How does a small helical protein get a grip on a surface where oily and charged groups lie side by side? Aromatic and aliphatic side chains reward burial, while arginines and glutamates give up their water reluctantly unless they are offered a partner. That is the problem posed by a largely helical site on our target, a ribbon-helix-helix domain-containing protein from Azospirillum.

Here is the target: MAGTGGGKEGPILVCRNVKVSGRRTSLRMEPYIWDSLKEICERERLTLNEICTQIDGRRGEANLTASIRVFIVSYYRTAIGNRGFAEDGPSPILRRALDDAVPLED

And here is the starting minibinder, 94 residues long: MSEEESLEKFEELLERLEEAIKTLREKGPYPDLLERAERFLRLSRGLRRFFAGAFAEEEEEEEEGEESEEAEFMRELMREMIKLLEEISRRLSQ

Predicted structure:
Amino acid sequence: MAGTGGGKEGPILVCRNVKVSGRRTSLRMEPYIWDSLKEICERERLTLNEICTQIDGRRGEANLTASIRVFIVSYYRTAIGNRGFAEDGPSPILRRALDDAVPLED
Amino acid sequence: MSEEESLEKFEELLERLEEAIKTLREKGPYPDLLERAERFLRLSRGLRRFFAGAFAEEEEEEEEGEESEEAEFMRELMREMIKLLEEISRRLSQ
């Protein structure tokens, strides 16, 4: 019986169920992470499930919670850089943030 | 500089950017710069809560001097905000 290797001994974690790629997944993350995802969802007009599904689809074997943290930082870094939100089609900021979360490419 | 001090500087820069935007709206025929500045302010205000939450959660591990990814990102944003403030000032001086 393997115990949990690490602890959530530090920050307060909020646990929420999300539907990721058609499956219910329980995520435990700090409140500020949930708040950041909410803001990104509002800007991109996506649901939390949709954003998590897209991150999940691109993370490969990486931990989903860790991938979400990387995505949030990448999203805001891209949005604040010189890219802007001028496009008609799919958001280039969202695409860039998702692409930066992809671990490998040949 | 401590993370608390950095957050205070971040807030100060946001206030300066807000004031610069008001001036830009009143004086300038620079709609593209105004739009960029307004978007930057809106995004950065959202990040204020992100940083405040991240730094509150980090209080327990201050002894090792390794700067968090969030702290580094905030410094990056402050640098970009200063650049934006400088550009606004430059345009308004013309």
């Amino acid at each position: 019986m393997a115990g949990t290797g690490g602890g959530k001994e530090g920050p307060i974690l909020v646990c929420r169920n999300v539907k990721v790629s058609g499956r219910r997944t329980s995520l435990r993350m700090e409140p500020y992470i949930w708040d950041s995802l909410k803001e990104i969802c509002e800007r991109e007009r996506l649901t939390l499930n949709e954003i998590c599904t897209q991150i999940d689809g691109r993370r490969g074997e990486a931990n989903l919670t860790a991938s979400i943290r990387v995505f949030i930082v990448s999203y805001y870094r891209t949005a604040i850089g010189n890219r802007g939100f001028a496009e008609d089609g799919p958001s280039p900021i969202l695409r860039r943030a998702l692409d930066d979360a992809v671990p490998l490419e040949d | 500089m401590s993370e608390e001090e950095s957050l205070e500087k971040f807030e100060e820069l946001l206030e300066r950017l807000e004031e610069a935007i008001k001036t830009l709206r009143e004086k300038g025929p620079y709609p593209d710069l105004l739009e960029r500045a307004e978007r930057f302010l809106r995004l950065s205000r959202g990040l204020r809560r992100f940083f405040a939450g991240a730094f509150a959660e980090e209080e327990e591990e201050e002894e090792e001097g390794e700067e968090s990814e969030e702290a580094e990102f905030m410094r990056e944003l402050m640098r970009e905000m200063i650049k934006l403030l400088e550009e606004i000032s430059r345009r308004l001086s013309q």

Nothing you will see was measured at the bench; every structure and every outcome is a computed prediction. We compare each mutant with the parent sequence, meaning the best design up to that point.

We begin with F40Y+F50L, both in the binder's second helix. The starting design has no reliable placement on the target, so we cannot say what either phenylalanine touches. The mutant is inferior by the score. It has no dependable placement either, which leaves us without contacts to explain the drop, and we keep the starting sequence.

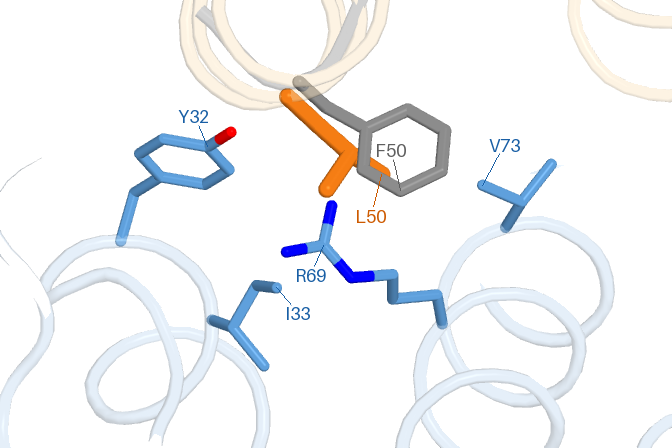
F50L, with the old binder laid onto the new pose, shows the old side chain in gray, the new one in orange, and target Tyr32, Ile33, Arg69 and Val73 in blue. Here and below, any dashes link polar atoms that lie close in one sampled model; the discussion ignores those that don't recur across predictions.

R48E+F73L reverses a charge in the second helix and replaces a ring in the third, again with no known contacts to start from. This one is superior by the score and becomes the parent sequence. We now have a defined complex, in which binder Leu73 rests against target Tyr76, Arg77 and Ile80, while binder Glu48 finds no lasting partner. Leucine may fit that patch more comfortably, but the charge reversal could matter indirectly, and we cannot divide the credit.

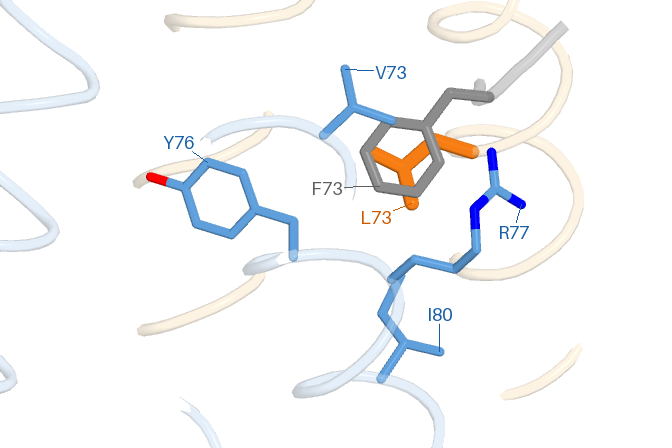
F73L is shown beside target Val73, Tyr76, Arg77 and Ile80.

Now take E80P, in the third helix, where binder Glu80 lies against target Ile80. The score is essentially unchanged, and the parent sequence stays. Proline only grazes that isoleucine, and the binder shifts. Its Phe50 and Leu77 reach target Arg69 and Arg77, respectively, but its Arg42 loses a backbone hydrogen bond to target Arg43, and its Arg39 approaches that same positive charge. Perhaps the gains and losses cancel.

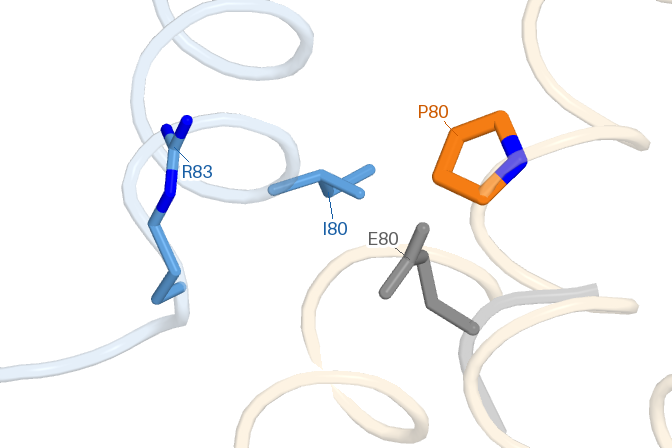
E80P appears with target Ile80 and Arg83.

In F50S+L77T, small hydroxyl-bearing residues replace binder Phe50, which contacts target Tyr32 and Ile72, and binder Leu77, which contacts target Ile80 from the third helix. By the score, the result is far inferior. The binder can no longer be placed with confidence. Stripping nonpolar surface from both helices is a likely cause, though the pair does not tell us which loss costs more.

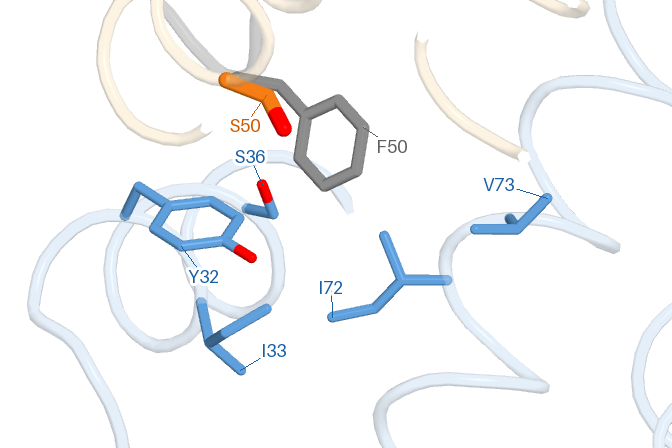
F50S is laid onto the earlier pose, among target Tyr32, Ile33, Ser36, Ile72 and Val73.

R42Y+L47S alters the second helix, where binder Arg42 makes its backbone hydrogen bond with target Arg43 and binder Leu47 leans on target Tyr76. This mutant is also far inferior by the score, with no trustworthy complex. Serine may be too polar a neighbor for the face of a tyrosine ring, but the arginine replacement could equally be responsible.

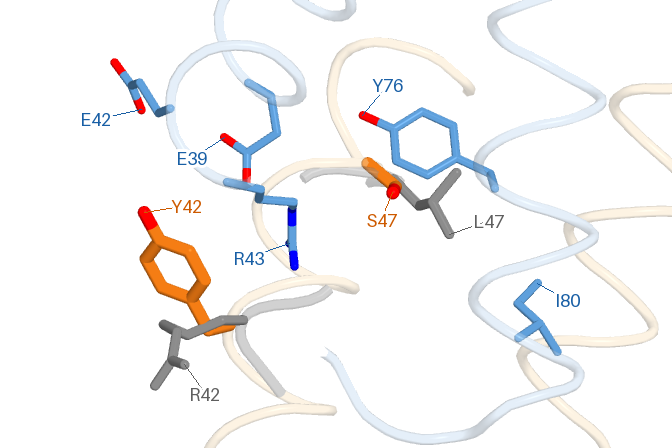
R42Y+L47S is overlaid on the earlier pose, with target Glu39, Glu42, Arg43, Tyr76 and Ile80.

What about F50M+E76Y? Binder Phe50 sits against target Tyr32 and Ile72, and binder Glu76, in the third helix, forms a salt bridge with target Arg77. The pair proves far inferior by the score, and no clear binding arrangement emerges. Methionine is nonpolar but lacks a flat, rigid ring, and tyrosine cannot supply glutamate's charge; either change might undo the fit.

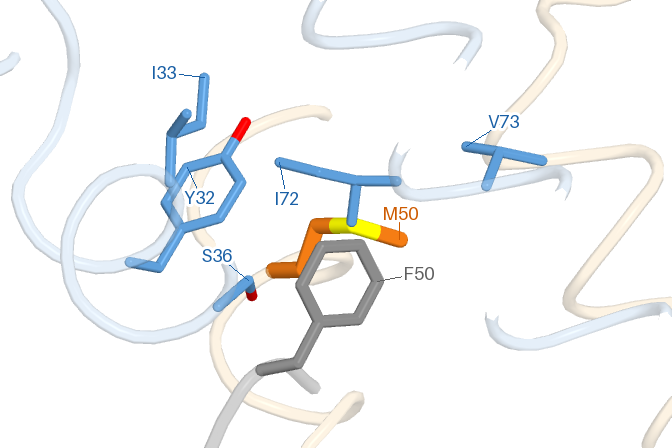
F50M is drawn with target Tyr32, Ile33, Ser36, Ile72 and Val73.

L77Y changes just the third-helix leucine that touches target Ile80. It is far superior by the score, and we carry it forward. Binder Tyr77 keeps the isoleucine contact, adds packing against target Tyr76, and hydrogen bonds to that residue's backbone. Tyrosine offers a broad nonpolar face with a polar tip, and using both probably outweighs a contact lost elsewhere, between binder Glu57 and target Glu30.

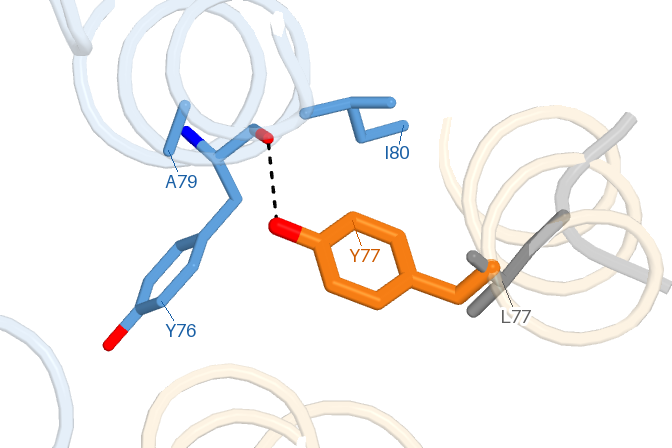
L77Y is shown next to target Tyr76, Ala79 and Ile80.

Next comes L43K+K83R. Binder Leu43, in the second helix, nestles against target Arg43, Tyr76 and Ala79, whereas binder Lys83, in the third, only brushes target Asn82. The score marks this mutant as far inferior, and its position on the target becomes uncertain. I suspect the new lysine, which would bring a positive charge into a mostly nonpolar spot beside an arginine, although the two mutations are not separated.

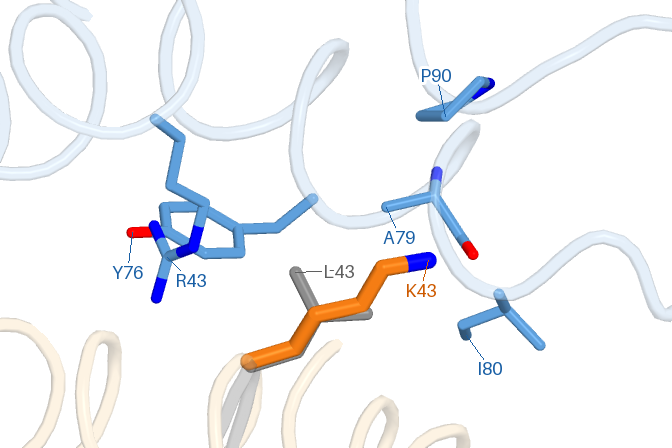
L43K is superimposed on the earlier pose, with target Arg43, Tyr76, Ala79, Ile80 and Pro90.

L43I swaps that same leucine, with the same neighbors, for its isomer. The mutant is far inferior by the score. Binder Ile43 retains only target Tyr76. Beyond it, binder Tyr77 loses both its hydrogen bond and its packing with that tyrosine, and binder Arg49 loses a salt bridge to target Asp35. Isoleucine branches closer to the backbone, so the likely lesson is that shape matters here, and that a local misfit can disturb the neighboring helix.

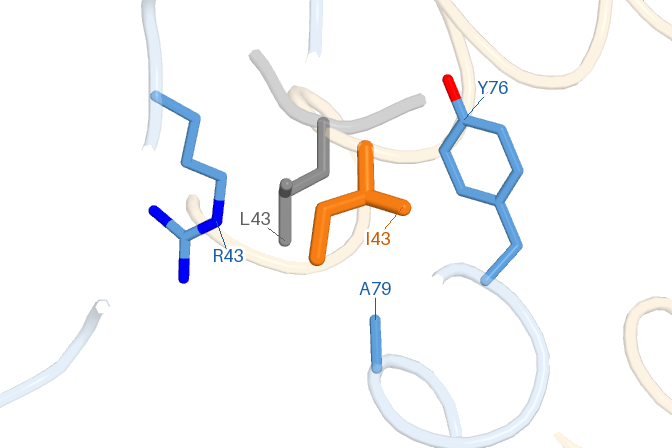
L43I appears alongside target Arg43, Tyr76 and Ala79.

One helical turn along, L47A shortens the binder leucine that leans on target Tyr76. This is superior by the score and joins the parent sequence. Alanine still touches the tyrosine. Meanwhile binder Arg49 switches its salt bridge from target Asp35 to Glu39, and binder Glu57 leaves target Pro11 and meets Tyr32. The benefit may come from this resettling of the second helix, since the local partner is unchanged.

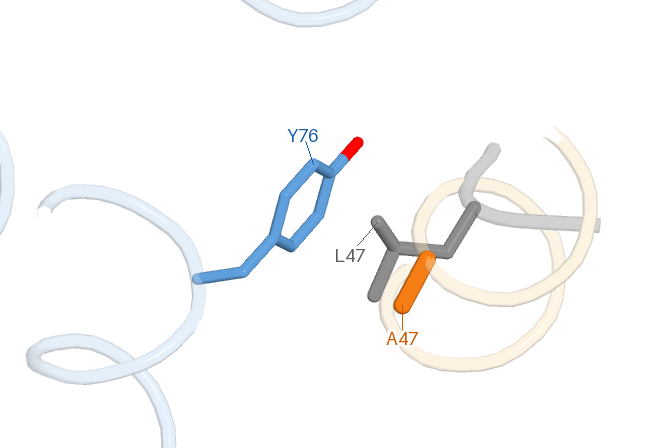
L47A is pictured with target Tyr76.

On that background we try L43I+E80V. Binder Leu43 now contacts target Tyr76 and Ala79, and binder Glu80 still lies along target Ile80. The combination comes out far inferior by the score and lacks a reliable docking position. That agrees with the earlier cost of isoleucine alone, though valine, which is poorly suited to helices, may contribute.

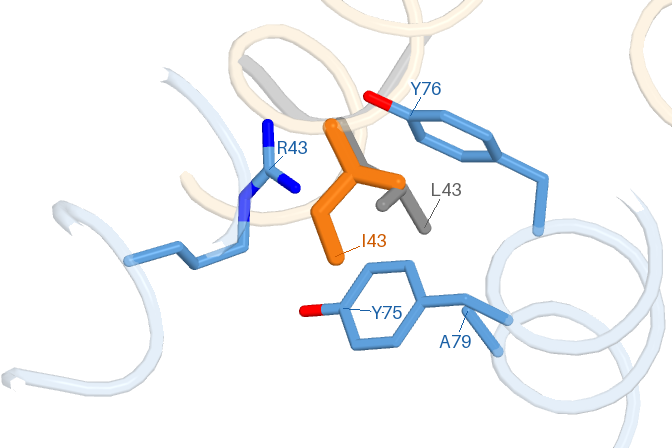
L43I is laid onto the earlier pose, near target Arg43, Tyr75, Tyr76 and Ala79.

A47Y+E80Q enlarges the alanine facing target Tyr76 and neutralizes the glutamate on target Ile80. It is about level with the parent sequence by the score, so we do not keep it. Binder Tyr47 still meets the target tyrosine, while binder Gln80 has no persistent contact. Notice that a large ring is tolerated in this pair, so we cannot conclude that binder position 47 simply needs to be small.

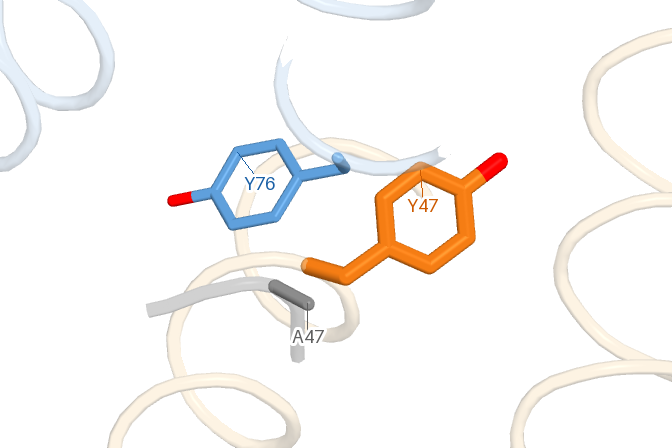
A47Y is shown with target Tyr76.

With A54F, a ring replaces the second-helix alanine that touches target Tyr32. The score hardly moves, and alanine stays. Phenylalanine meets the same tyrosine and picks up no other partner, which suggests that extra nonpolar bulk has little to add here.

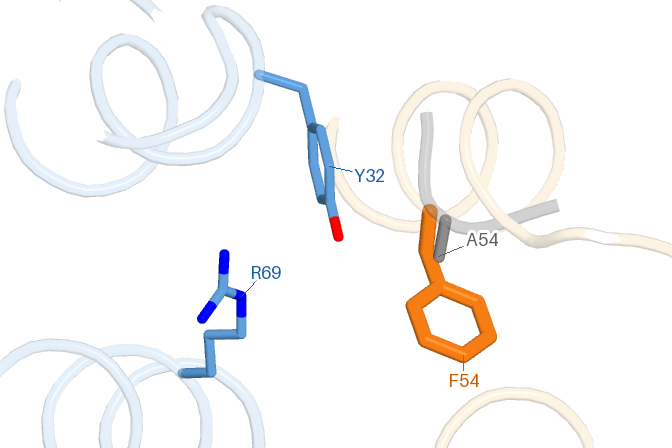
A54F is drawn beside target Tyr32 and Arg69.

E69S removes a third-helix glutamate that forms a salt bridge with target Arg77. By the score it is roughly a tie, and the parent sequence stands. Serine makes only glancing contact with target Val73 and Arg77. The bridge may be worth little because water competes for both charges, or because binder Glu76 also pairs with that arginine.

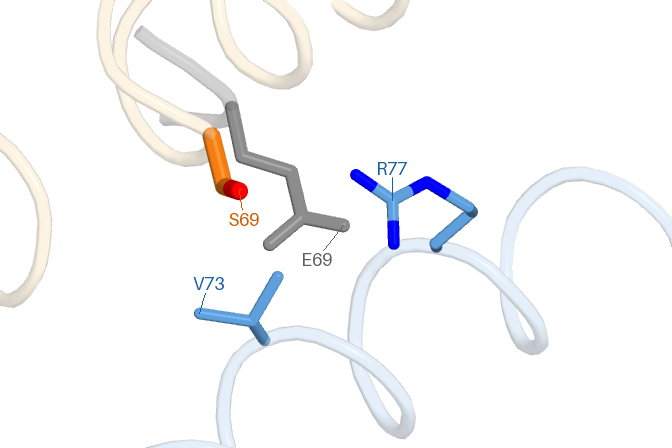
E69S appears with target Val73 and Arg77.

E69G takes the same salt-bridging side chain away entirely. Again the score shows no real difference, and we retain glutamate. Glycine scarcely reaches target Arg77. Taken with serine, this suggests that the charge at binder position 69 is dispensable.

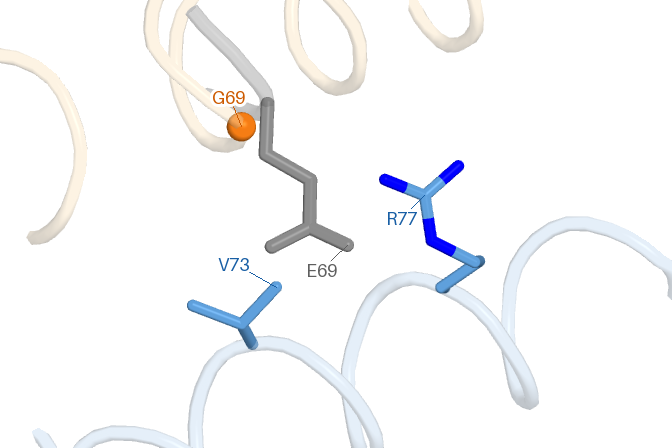
E69G is pictured near target Val73 and Arg77.

Consider F50I on its own. In the current parent sequence, binder Phe50 contacts target Tyr32, Ile72 and Val73. The mutant is far inferior by the score. Isoleucine touches target Ile72 and Tyr76, but target Tyr32 loses its contacts with binder positions 50, 54 and 57, and a new one between binder Arg39 and target Phe85 evidently does not compensate. The ring probably holds this stretch of helix in place, which fits the poor showing of the pairs containing leucine, serine or methionine here.

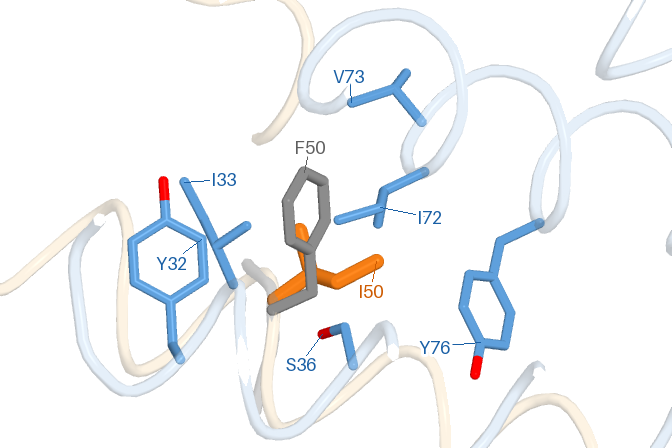
F50I is shown among target Tyr32, Ile33, Ser36, Ile72, Val73 and Tyr76.

Y77L restores leucine where binder Tyr77 lies against target Tyr76 and Ile80 and hydrogen bonds to the backbone of the former. The reversion is inferior by the score. Leucine keeps only target Ile80, while binder Arg39 gains a contact with target Phe85. So tyrosine is preferred in two backgrounds, presumably for its ring, its hydroxyl or both.

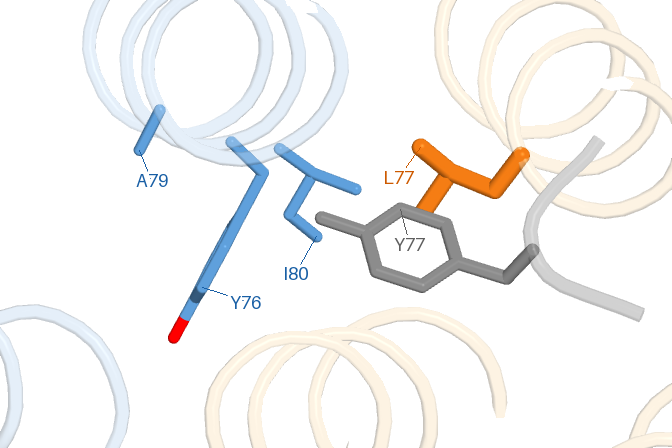
Y77L is drawn with target Tyr76, Ala79 and Ile80.

The best design overall therefore carries L47A+R48E+F73L+L77Y. It is far superior to the start by the score, and its interface is predicted with confidence.

Its sequence is: MSEEESLEKFEELLERLEEAIKTLREKGPYPDLLERAERFLRLSRGAERFFAGAFAEEEEEEEEGEESEEAELMREYMREMIKLLEEISRRLSQ

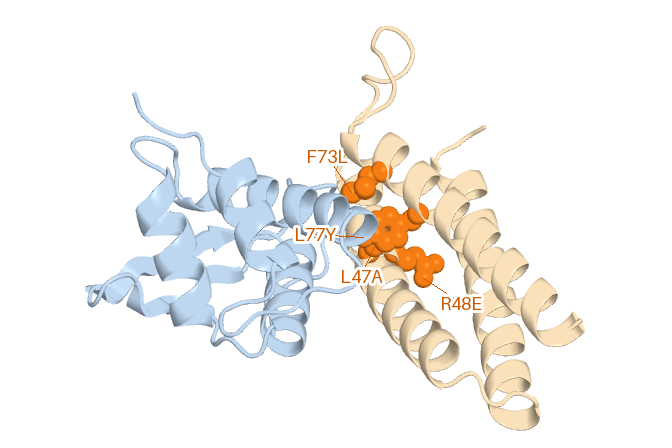
The whole final complex shows the target in pale blue, the binder in pale orange, and side chains that differ from the start as orange spheres.

So what does this target want? The predictions favor two binder helices gathered around target Tyr76. From the second helix, they favor leucine at 43, against target Tyr76 and Ala79, and phenylalanine at 50, against target Tyr32, Ile72 and Val73. Alanine serves at binder positions 47 and 54, though rings appear tolerated. From the third helix, they favor tyrosine at 77, combining packing with a hydrogen bond to the target backbone, and leucine at 73, bearing in mind that it arrived together with Glu48.

Around that core, binder Arg49 pairs with target Glu39, binder Glu70 with target Arg69, and binder Glu69 and Glu76 with target Arg77. Of these, only Glu69 is changed alone, and it adds little to predicted binding. What the predictions disfavor is disturbing the core: avoid isoleucine, and probably a charge, at binder position 43, and avoid giving up the aromatic side chains at 50 and 77, even for other hydrophobic residues.